# Designing a nanobody against a Cellulomonas DUF86 protein

The target is a DUF86 domain-containing protein from Cellulomonas, and the sequence here may cover just one domain. Its binding site is mostly helical, with acidic side chains flanking a small hydrophobic patch.

Target sequence: MKRTTTDLADDALEHLTLIRRYVGEYGLDEEVALDAVALHLSSALDCIGKMPAADRDAACGSEWPQIRSLRNRIAHGYLWIEADVVRGVVREHLDGLEQRLVALVARPDPDV

Starting nanobody, a VHH of 112 residues: EVQLVESGGGLVQAGGSLRLSCVASGITISNRFMAWYRQPPGNERDWVATIRDGRTFYADSVKGRFTVSRDNAKNTLYLQMNSLEPEDTATYYCWDKKDNIWGQGTLVTVSS

Computed backbone of the complex, before any changes:
Amino acid sequence: MKRTTTDLADDALEHLTLIRRYVGEYGLDEEVALDAVALHLSSALDCIGKMPAADRDAACGSEWPQIRSLRNRIAHGYLWIEADVVRGVVREHLDGLEQRLVALVARPDPDV
Amino acid sequence: EVQLVESGGGLVQAGGSLRLSCVASGITISNRFMAWYRQPPGNERDWVATIRDGRTFYADSVKGRFTVSRDNAKNTLYLQMNSLEPEDTATYYCWDKKDNIWGQGTLVTVSS
């Protein structure tokens, strides 16, 4: 019925995998590729936003307010989304976010 | 039927090294989300390391000392443990996320 934190984290990680593929193939300077990156980033952040607050905070740490603001701007389809903000997230935060999401997926299932 | 079988545990002096193996049957482990966990005596099972999509991730307590890898030809997941400390004493388990299969564990004892 409802997706667990483990399911949501795994879905978010799949989006990050696609981001890495676009960045690896096209770099961060191609506008069309950057649009695809922003879409996948928004989708990953949507998965995280659906988590219970404790799990969301574990994934995002103190950065959640800034991350939520970015996700909302992308989701509202603003054509003026700041490309440098997306580039900054990919350059500076993607690895850390990925590590924290892996830790959430790796957590023992309390129902098992 | 899917099975994971760990081996390679034993008694080792602090500062020593050990390589654990997890041989899989019934599945092909390439491209799977797989992990090592450990359960210290009298404590809960803790995450150690994960391999996913060619990338590796580590708990802070083992980062720089442990390395997870896999050999697709042998269908085997490895954990190379260097600079072992008494706190690394635990039963080590491998885990396959997709089928939620655990091995039976292999005991590592690190003496002073």

The structures are computed rather than measured, so read every effect on binding as a prediction.

On the target, one helical stretch presents D10, L13, E14, T17 and R20. Another presents D95, E98 and Q99, followed by the nonpolar V102, A103, V105 and A106, with P108 in a loop. The starting binder meets this surface with its three CDR loops and framework residues Y37 and W47. Every replacement is in the binder and is made on the best design so far.

## Design 1: F57Q, K97Y and N100Q

In CDR2, F57 rests against target E98, Q99 and V102. In CDR3, K97 forms a salt bridge with target D10 and touches V105, while N100 grazes target V112. Do F57Q, K97Y and N100Q make the binder stick better?

Prediction: No, they make binding worse. The variant cannot be placed reliably on the target, so its contacts are unknown. Losing the ring over target V102 may contribute. The starting design stays.

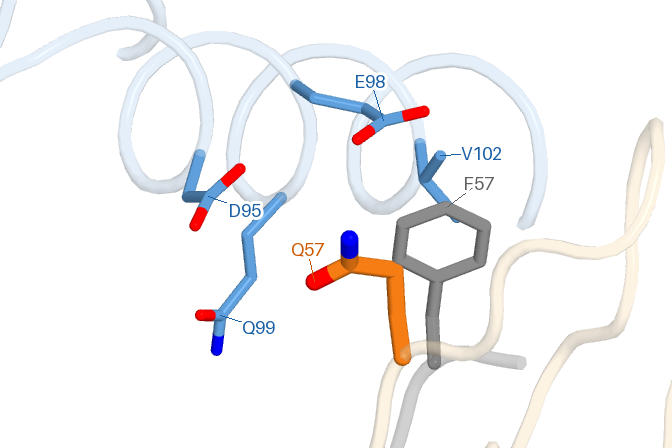
F57Q, with the old side chain gray, the new one orange, and target D95, E98, Q99 and V102 blue. Only one of the repeated predictions is pictured each time, with dashes for its possible hydrogen bonds; a bond that most other predictions lack is treated as absent in the text.

## Design 2: F33L, R52K and R55Y

F33 in CDR1 leans on target V105. In CDR2, R52 touches target L13, pairs with E14 and hydrogen-bonds to T17, while R55 bridges to target D95 and E98. Would switching to F33L, R52K and R55Y improve our hit?

Prediction: No, a setback. No dependable binding geometry emerges. Tyrosine cannot form arginine's salt bridges and lysine has less reach, so either could be costly.

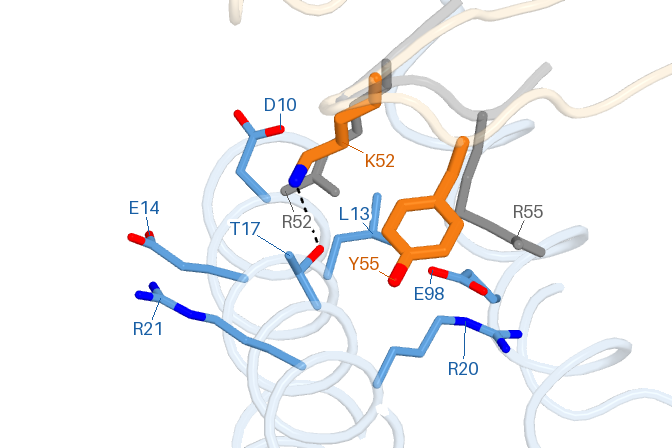
R55Y and R52K among target L13, E14, T17, R20 and E98.

## Design 3: R52S and F57R

Suppose we introduce R52S and F57R, shortening the CDR2 side chain that reaches target L13, E14 and T17, and replacing the ring over target E98, Q99 and V102. Is that an upgrade?

Prediction: No, a downgrade. Where this variant sits is uncertain. An arginine near target E98 sounds attractive, but it apparently cannot make up for what is removed.

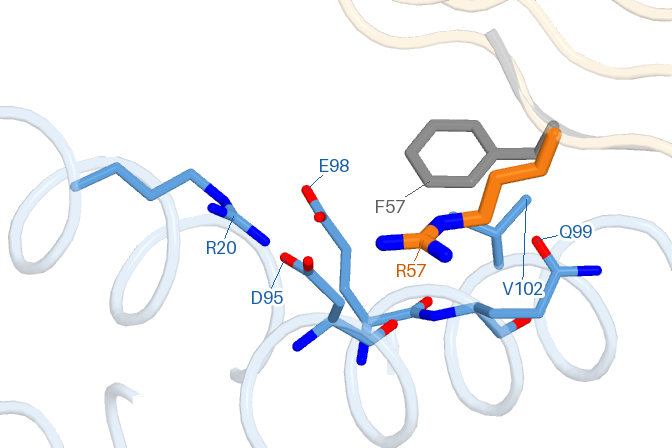
F57R laid onto the earlier design's pose, near target E98, Q99 and V102.

## Design 4: R55Y, F57D and K97Q

Binder R55 pairs with target D95 and E98, binder F57 covers target E98, Q99 and V102, and binder K97 pairs with target D10. Do R55Y, F57D and K97Q tighten the grip?

Prediction: No, they loosen it. The new contacts are unresolved, but removing positive charges and adding a negative one probably suits this acidic surface poorly.

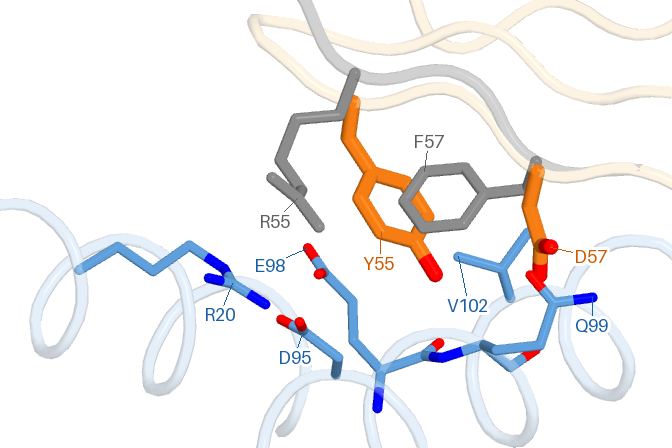
R55Y and F57D overlaid on the earlier pose, with target D95, E98 and V102.

## Design 5: R55K and Y58K

R55 bridges to target D95 and E98, and its CDR2 neighbor Y58 makes a backbone hydrogen bond to target Q99. Would the variant with R55K and Y58K be an improvement?

Prediction: No, a step back, with no trustworthy placement. Lysine keeps the charge at 55, so arginine's broad hydrogen-bonding tip, the ring at 58, or both may matter.

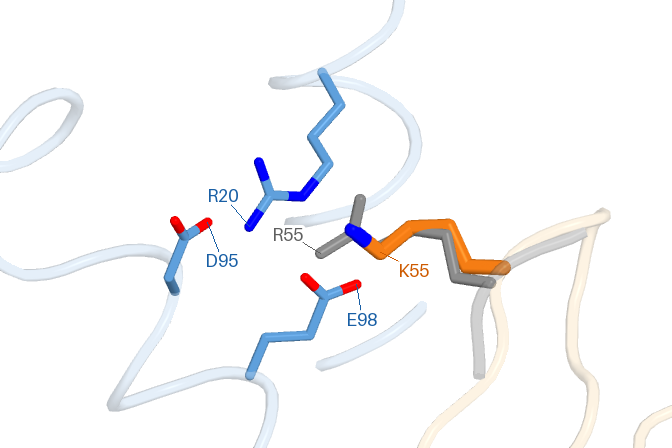
R55K beside target R20, D95 and E98.

## Design 6: N100E

N100 in CDR3 only brushes target V112. Suppose we swap in N100E. Is that an upgrade for binding?

Prediction: No, more of a wash. E100 makes no lasting target contact, which suggests that this position is peripheral. Binder R52 gains a hydrogen bond to the backbone of target L13, without evident benefit. We keep the starting design.

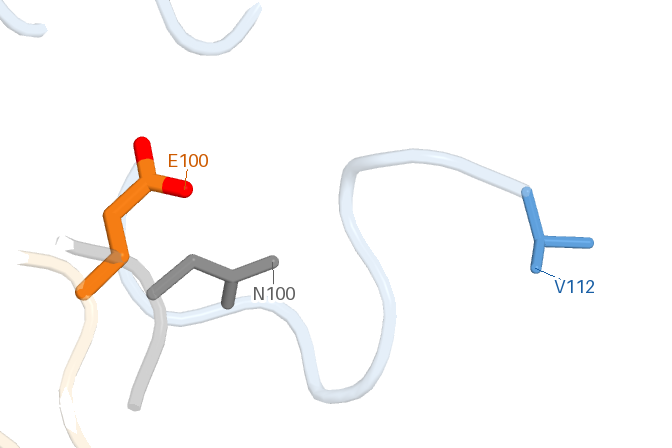
N100E with target V112.

## Design 7: F33K, Y58F and K97R

Binder F33 touches target V105, binder Y58 has its backbone bond to target Q99, and binder K97 meets target D10 and V105. Do F33K, Y58F and K97R help the binder stick?

Prediction: Yes, they improve binding. K33 forms a salt bridge with target E14, R97 bridges to target D7 and D10, and F58 keeps the backbone bond. Binder D53 takes over from R52 in hydrogen-bonding to target T17. A better polar match to the acidic helix is a plausible reason, though no single replacement can take the credit. All three are carried forward.

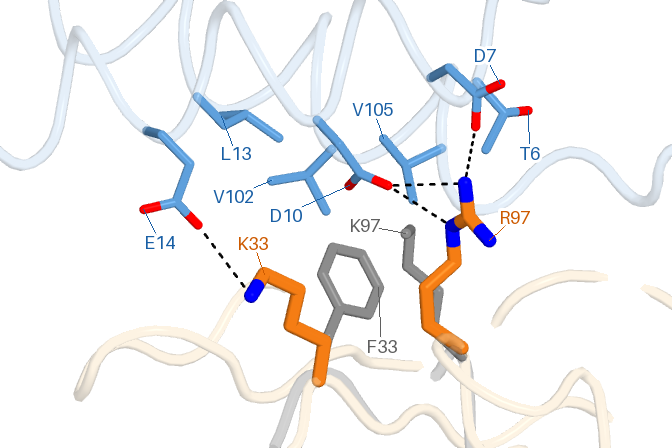
K97R and F33K with target D7, D10, E14 and V105.

## Design 8: K33R and F58I

Binder K33 now pairs with target E14, and binder F58 holds the backbone bond to target Q99. Would K33R with F58I improve on the best design so far?

Prediction: No, a setback. The variant finds no convincing position. Arginine may fit less well despite its matching charge, or branched isoleucine may disturb the backbone at 58.

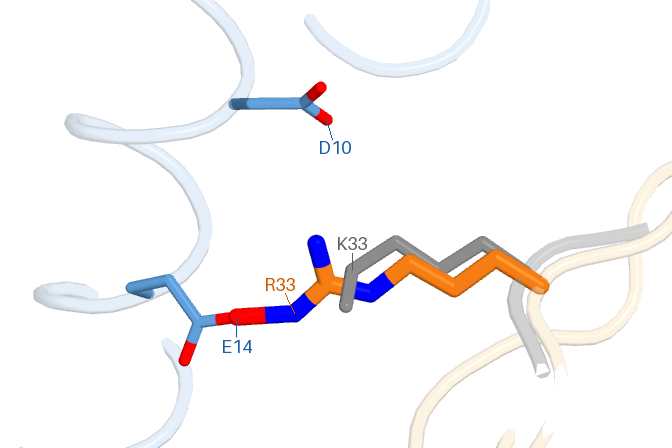
K33R near target D10 and E14.

## Design 9: T50S, F58H and R97G

T50 in CDR2 sits against target V102, F58 bonds to target Q99, and R97 pairs with target D7 and D10. Suppose we make T50S, F58H and R97G. Does binding benefit?

Prediction: No, a large downgrade, and the bound arrangement is unclear. Glycine leaves nothing to reach target D10, and serine lacks a methyl group that may nestle against target V102. Both losses could contribute.

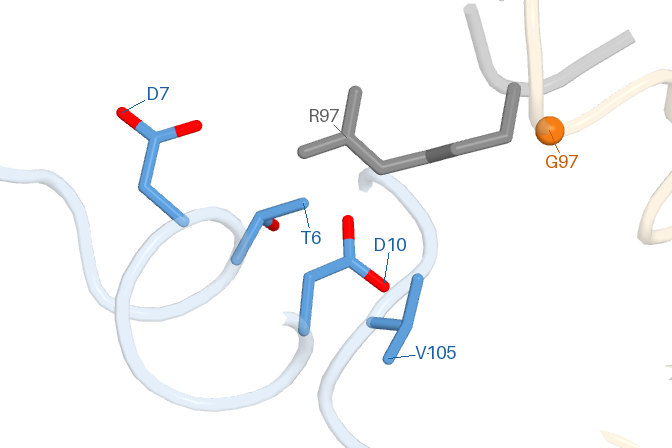
R97G with target T6, D7, D10 and V105.

## Design 10: W95R

Binder W95, at the start of CDR3, makes only glancing contact with target V105. Does W95R make the binder hold on better?

Prediction: Yes, binding improves. R95 merely skims target V105, A106 and R107, so the contacts do not explain the gain. W95R joins the best design so far.

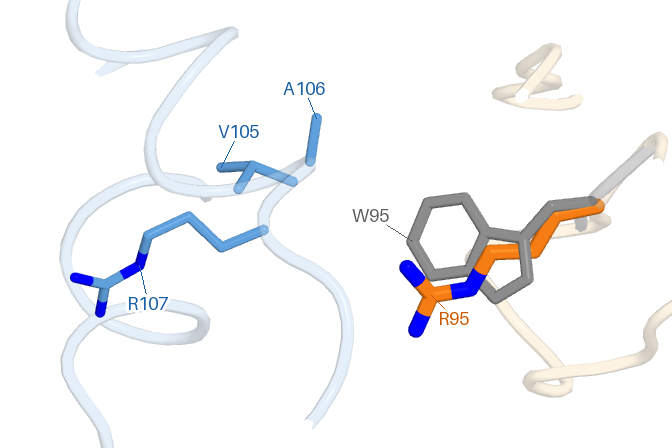
W95R beside target V105, A106 and R107.

## Design 11: D53Y

D53 in CDR2 holds its negative charge close to that of target E14. Would trading the best design so far for the D53Y variant improve our hit?

Prediction: No, a major setback. No reliable complex emerges to show why. Tyrosine removes the apparent repulsion, but perhaps the loop needs aspartate's compact shape or its hydrogen bonding.

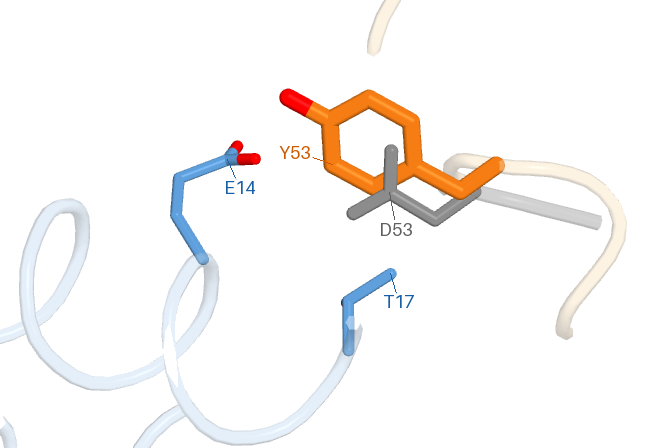
D53Y laid onto the earlier design's pose, beside target E14 and T17.

## Design 12: T50N, R55Y and F57L

In CDR2, T50 and F57 both touch target V102, while R55 lies along target R20 and pairs with E98. Suppose we bring in T50N, R55Y and F57L. Is that an upgrade?

Prediction: No, a steep downgrade. The binder's position is too uncertain to read contacts from. The loss may combine a missing salt bridge with poorer coverage of target V102.

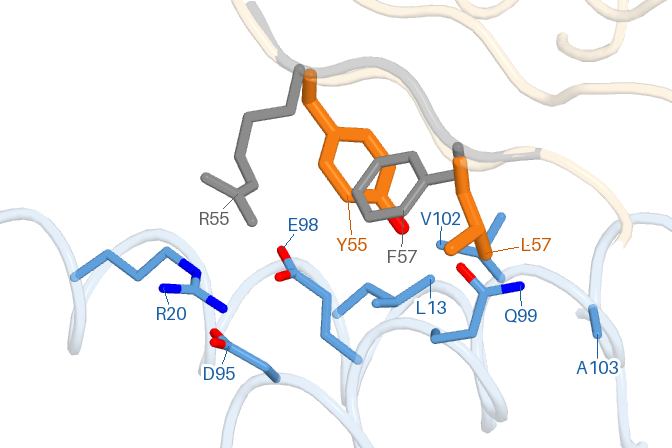
R55Y and F57L superimposed on the earlier pose, with target R20, E98 and V102.

## Design 13: R52Y and F58Y

Binder R52 now bridges to target D10 and E14 and lies against L13. Binder F58 retains its backbone bond to target Q99. Do R52Y and F58Y strengthen binding?

Prediction: No, they make it far worse. Y52 instead hydrogen-bonds to target E98 and touches V102. Y58 keeps the backbone bond, binder F57 gains contact with target Q99, and binder D53 no longer sits by target E14. These changes seem a poor exchange for the arginine's salt bridges.

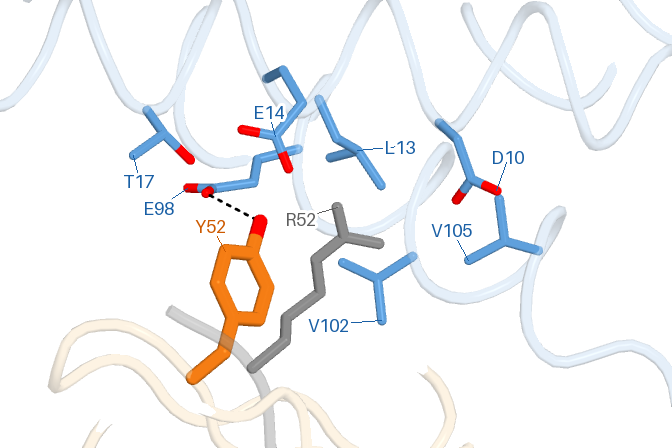
R52Y among target D10, L13, E14, E98 and V102.

## Design 14: D53Q

Binder D53 remains near the like-charged target E14 in the best design so far. Would D53Q, which supplies a neutral but still polar side chain, improve our hit?

Prediction: No, a severe setback, with no credible placement to explain it. Since tyrosine and glutamine both fare badly, aspartate's short side chain may offer something that outweighs the repulsion.

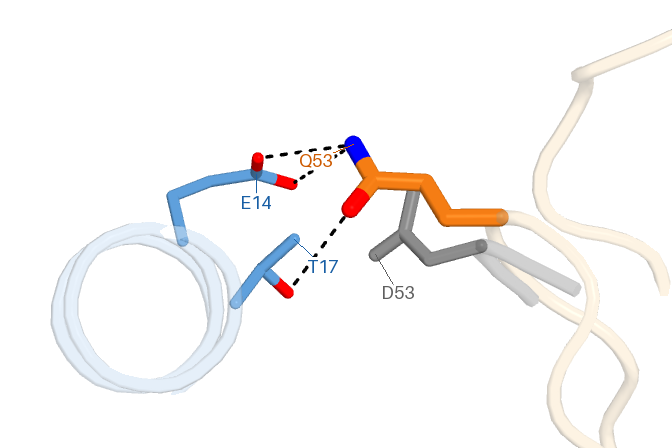
D53Q near target E14 and T17.

## Design 15: R52W, F58Y and R97H

Binder R52 engages target D10, L13 and E14, binder F58 bonds to target Q99, and binder R97 pairs with target D10 and touches V105. Suppose we swap in R52W, F58Y and R97H. Is binding upgraded?

Prediction: No, it is sharply downgraded. W52 keeps only target L13, H97 keeps only target V105, and Y58 hardly reaches target Q99. Binder K33 shifts from target E14 to D10, and binder D53 leaves target E14 to pair with R21. The loss of R52 is again a suspect, though it is not isolated.

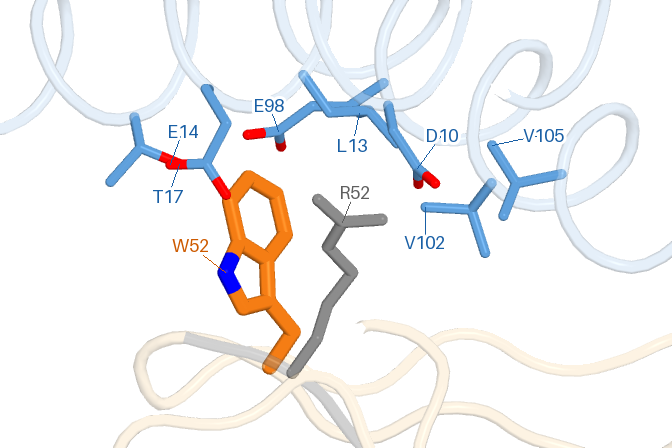
R52W with target D10, L13, E14 and T17.

## Design 16: K33N and R97H

K33 in CDR1 forms a salt bridge with target E14. R97 in CDR3 does so with target D10 while resting on V105. Do K33N and R97H make the binder stick better?

Prediction: Yes, they improve binding. N33 lightly brushes target D10 and V105, while H97 hydrogen-bonds to target D10 and lies against V105. The contacts do not fully explain a gain made while giving up salt bridges. With binder R52 still present, fit may count for more than charge here. Both replacements are carried forward.

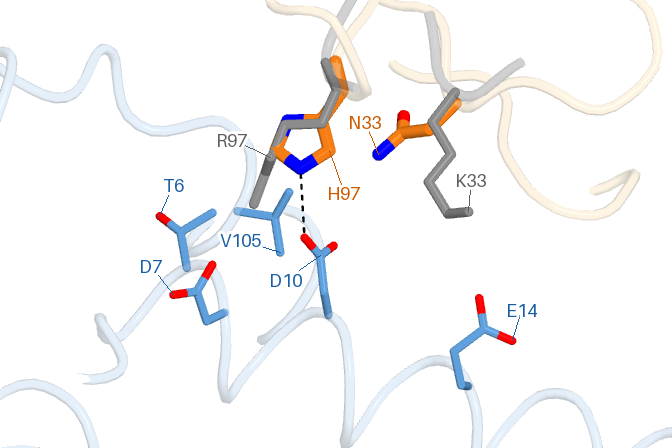
R97H and K33N with target D10, E14 and V105.

## Design 17: R55G

Binder R55 bridges to target D95 and E98, but also presses against the positively charged target R20. Would moving to R55G improve our hit?

Prediction: No, a setback. G55 has no persistent target contact, and binder D53 loses its hold on target T17 and its proximity to E14. The arginine's salt bridges probably outweigh its repulsion, and glycine may also loosen CDR2.

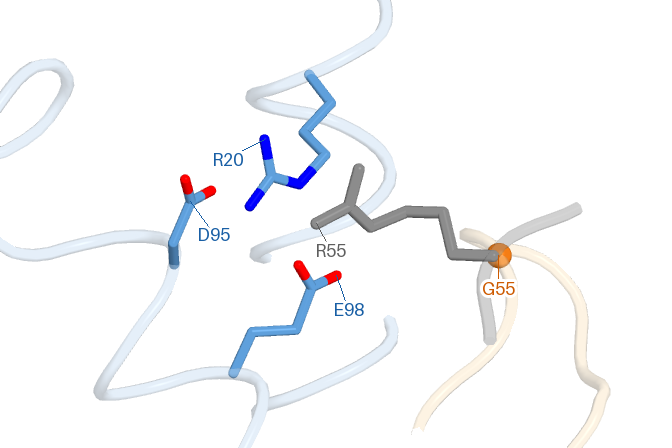
R55G beside target R20, D95 and E98.

## Design 18: N33F, R52W and F58Y

Binder N33 skims target D10 and V105, binder R52 pairs with target D10 and touches L13, and binder F58 bonds to target Q99. Suppose we make N33F, R52W and F58Y. Is that an upgrade?

Prediction: No, a downgrade. F33 settles against target V102 and V105, and Y58 keeps the backbone bond, but W52 only grazes target E14 and T17. Binder D53 trades its bond to target T17 for a salt bridge with R21, and binder F57 adds contact with target Q99. The extra packing apparently cannot replace R52.

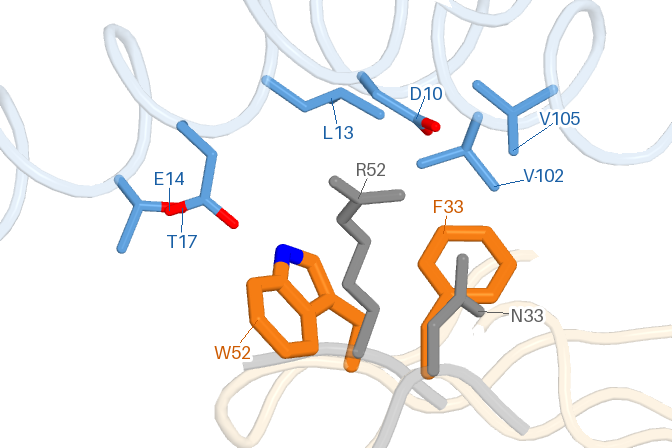
R52W and N33F among target D10, E14, T17, V102 and V105.

## The best design overall

Design 16 comes out best, differing from the start by F33N, Y58F, W95R and K97H. It is predicted to bind far better than the starting nanobody, with moderate confidence in the modeled interface.

Final sequence: EVQLVESGGGLVQAGGSLRLSCVASGITISNRNMAWYRQPPGNERDWVATIRDGRTFFADSVKGRFTVSRDNAKNTLYLQMNSLEPEDTATYYCRDHKDNIWGQGTLVTVSS

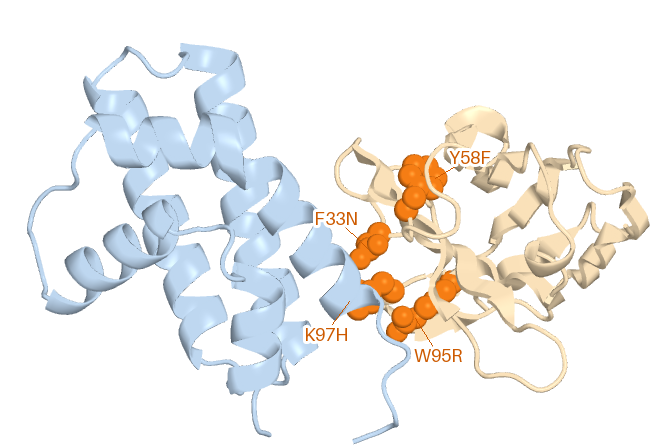
The whole final complex, with the target pale blue, the binder pale orange, and side chains that differ from the start as orange spheres.

## What does this target want from a binder?

The predictions favor a CDR2 that reaches both acidic patches with arginine: R52 for target D10, and R55 for target D95 and E98. They also favor the short binder D53, which hydrogen-bonds to target T17. Single replacements support the choices at 53 and 55, whereas the case for 52 rests on combinations.

The hydrophobic patch is covered by binder T50 and F57 on target V102, binder W47 on target V102, A103 and A106, and binder Y37 on target A106 and P108. Aromatic rings and a compact threonine appear suitable, although Y37 and W47 are never varied. Binder F58 supplies a backbone bond to target Q99.

Near target D10 and V105, the predictions favor the polar binder pair N33 and H97. They also prefer arginine at binder position 95, for unclear reasons.

They argue against trading the CDR2 arginines for aromatic rings, stripping contact side chains down to glycine, or removing a residue merely because a like charge lies nearby.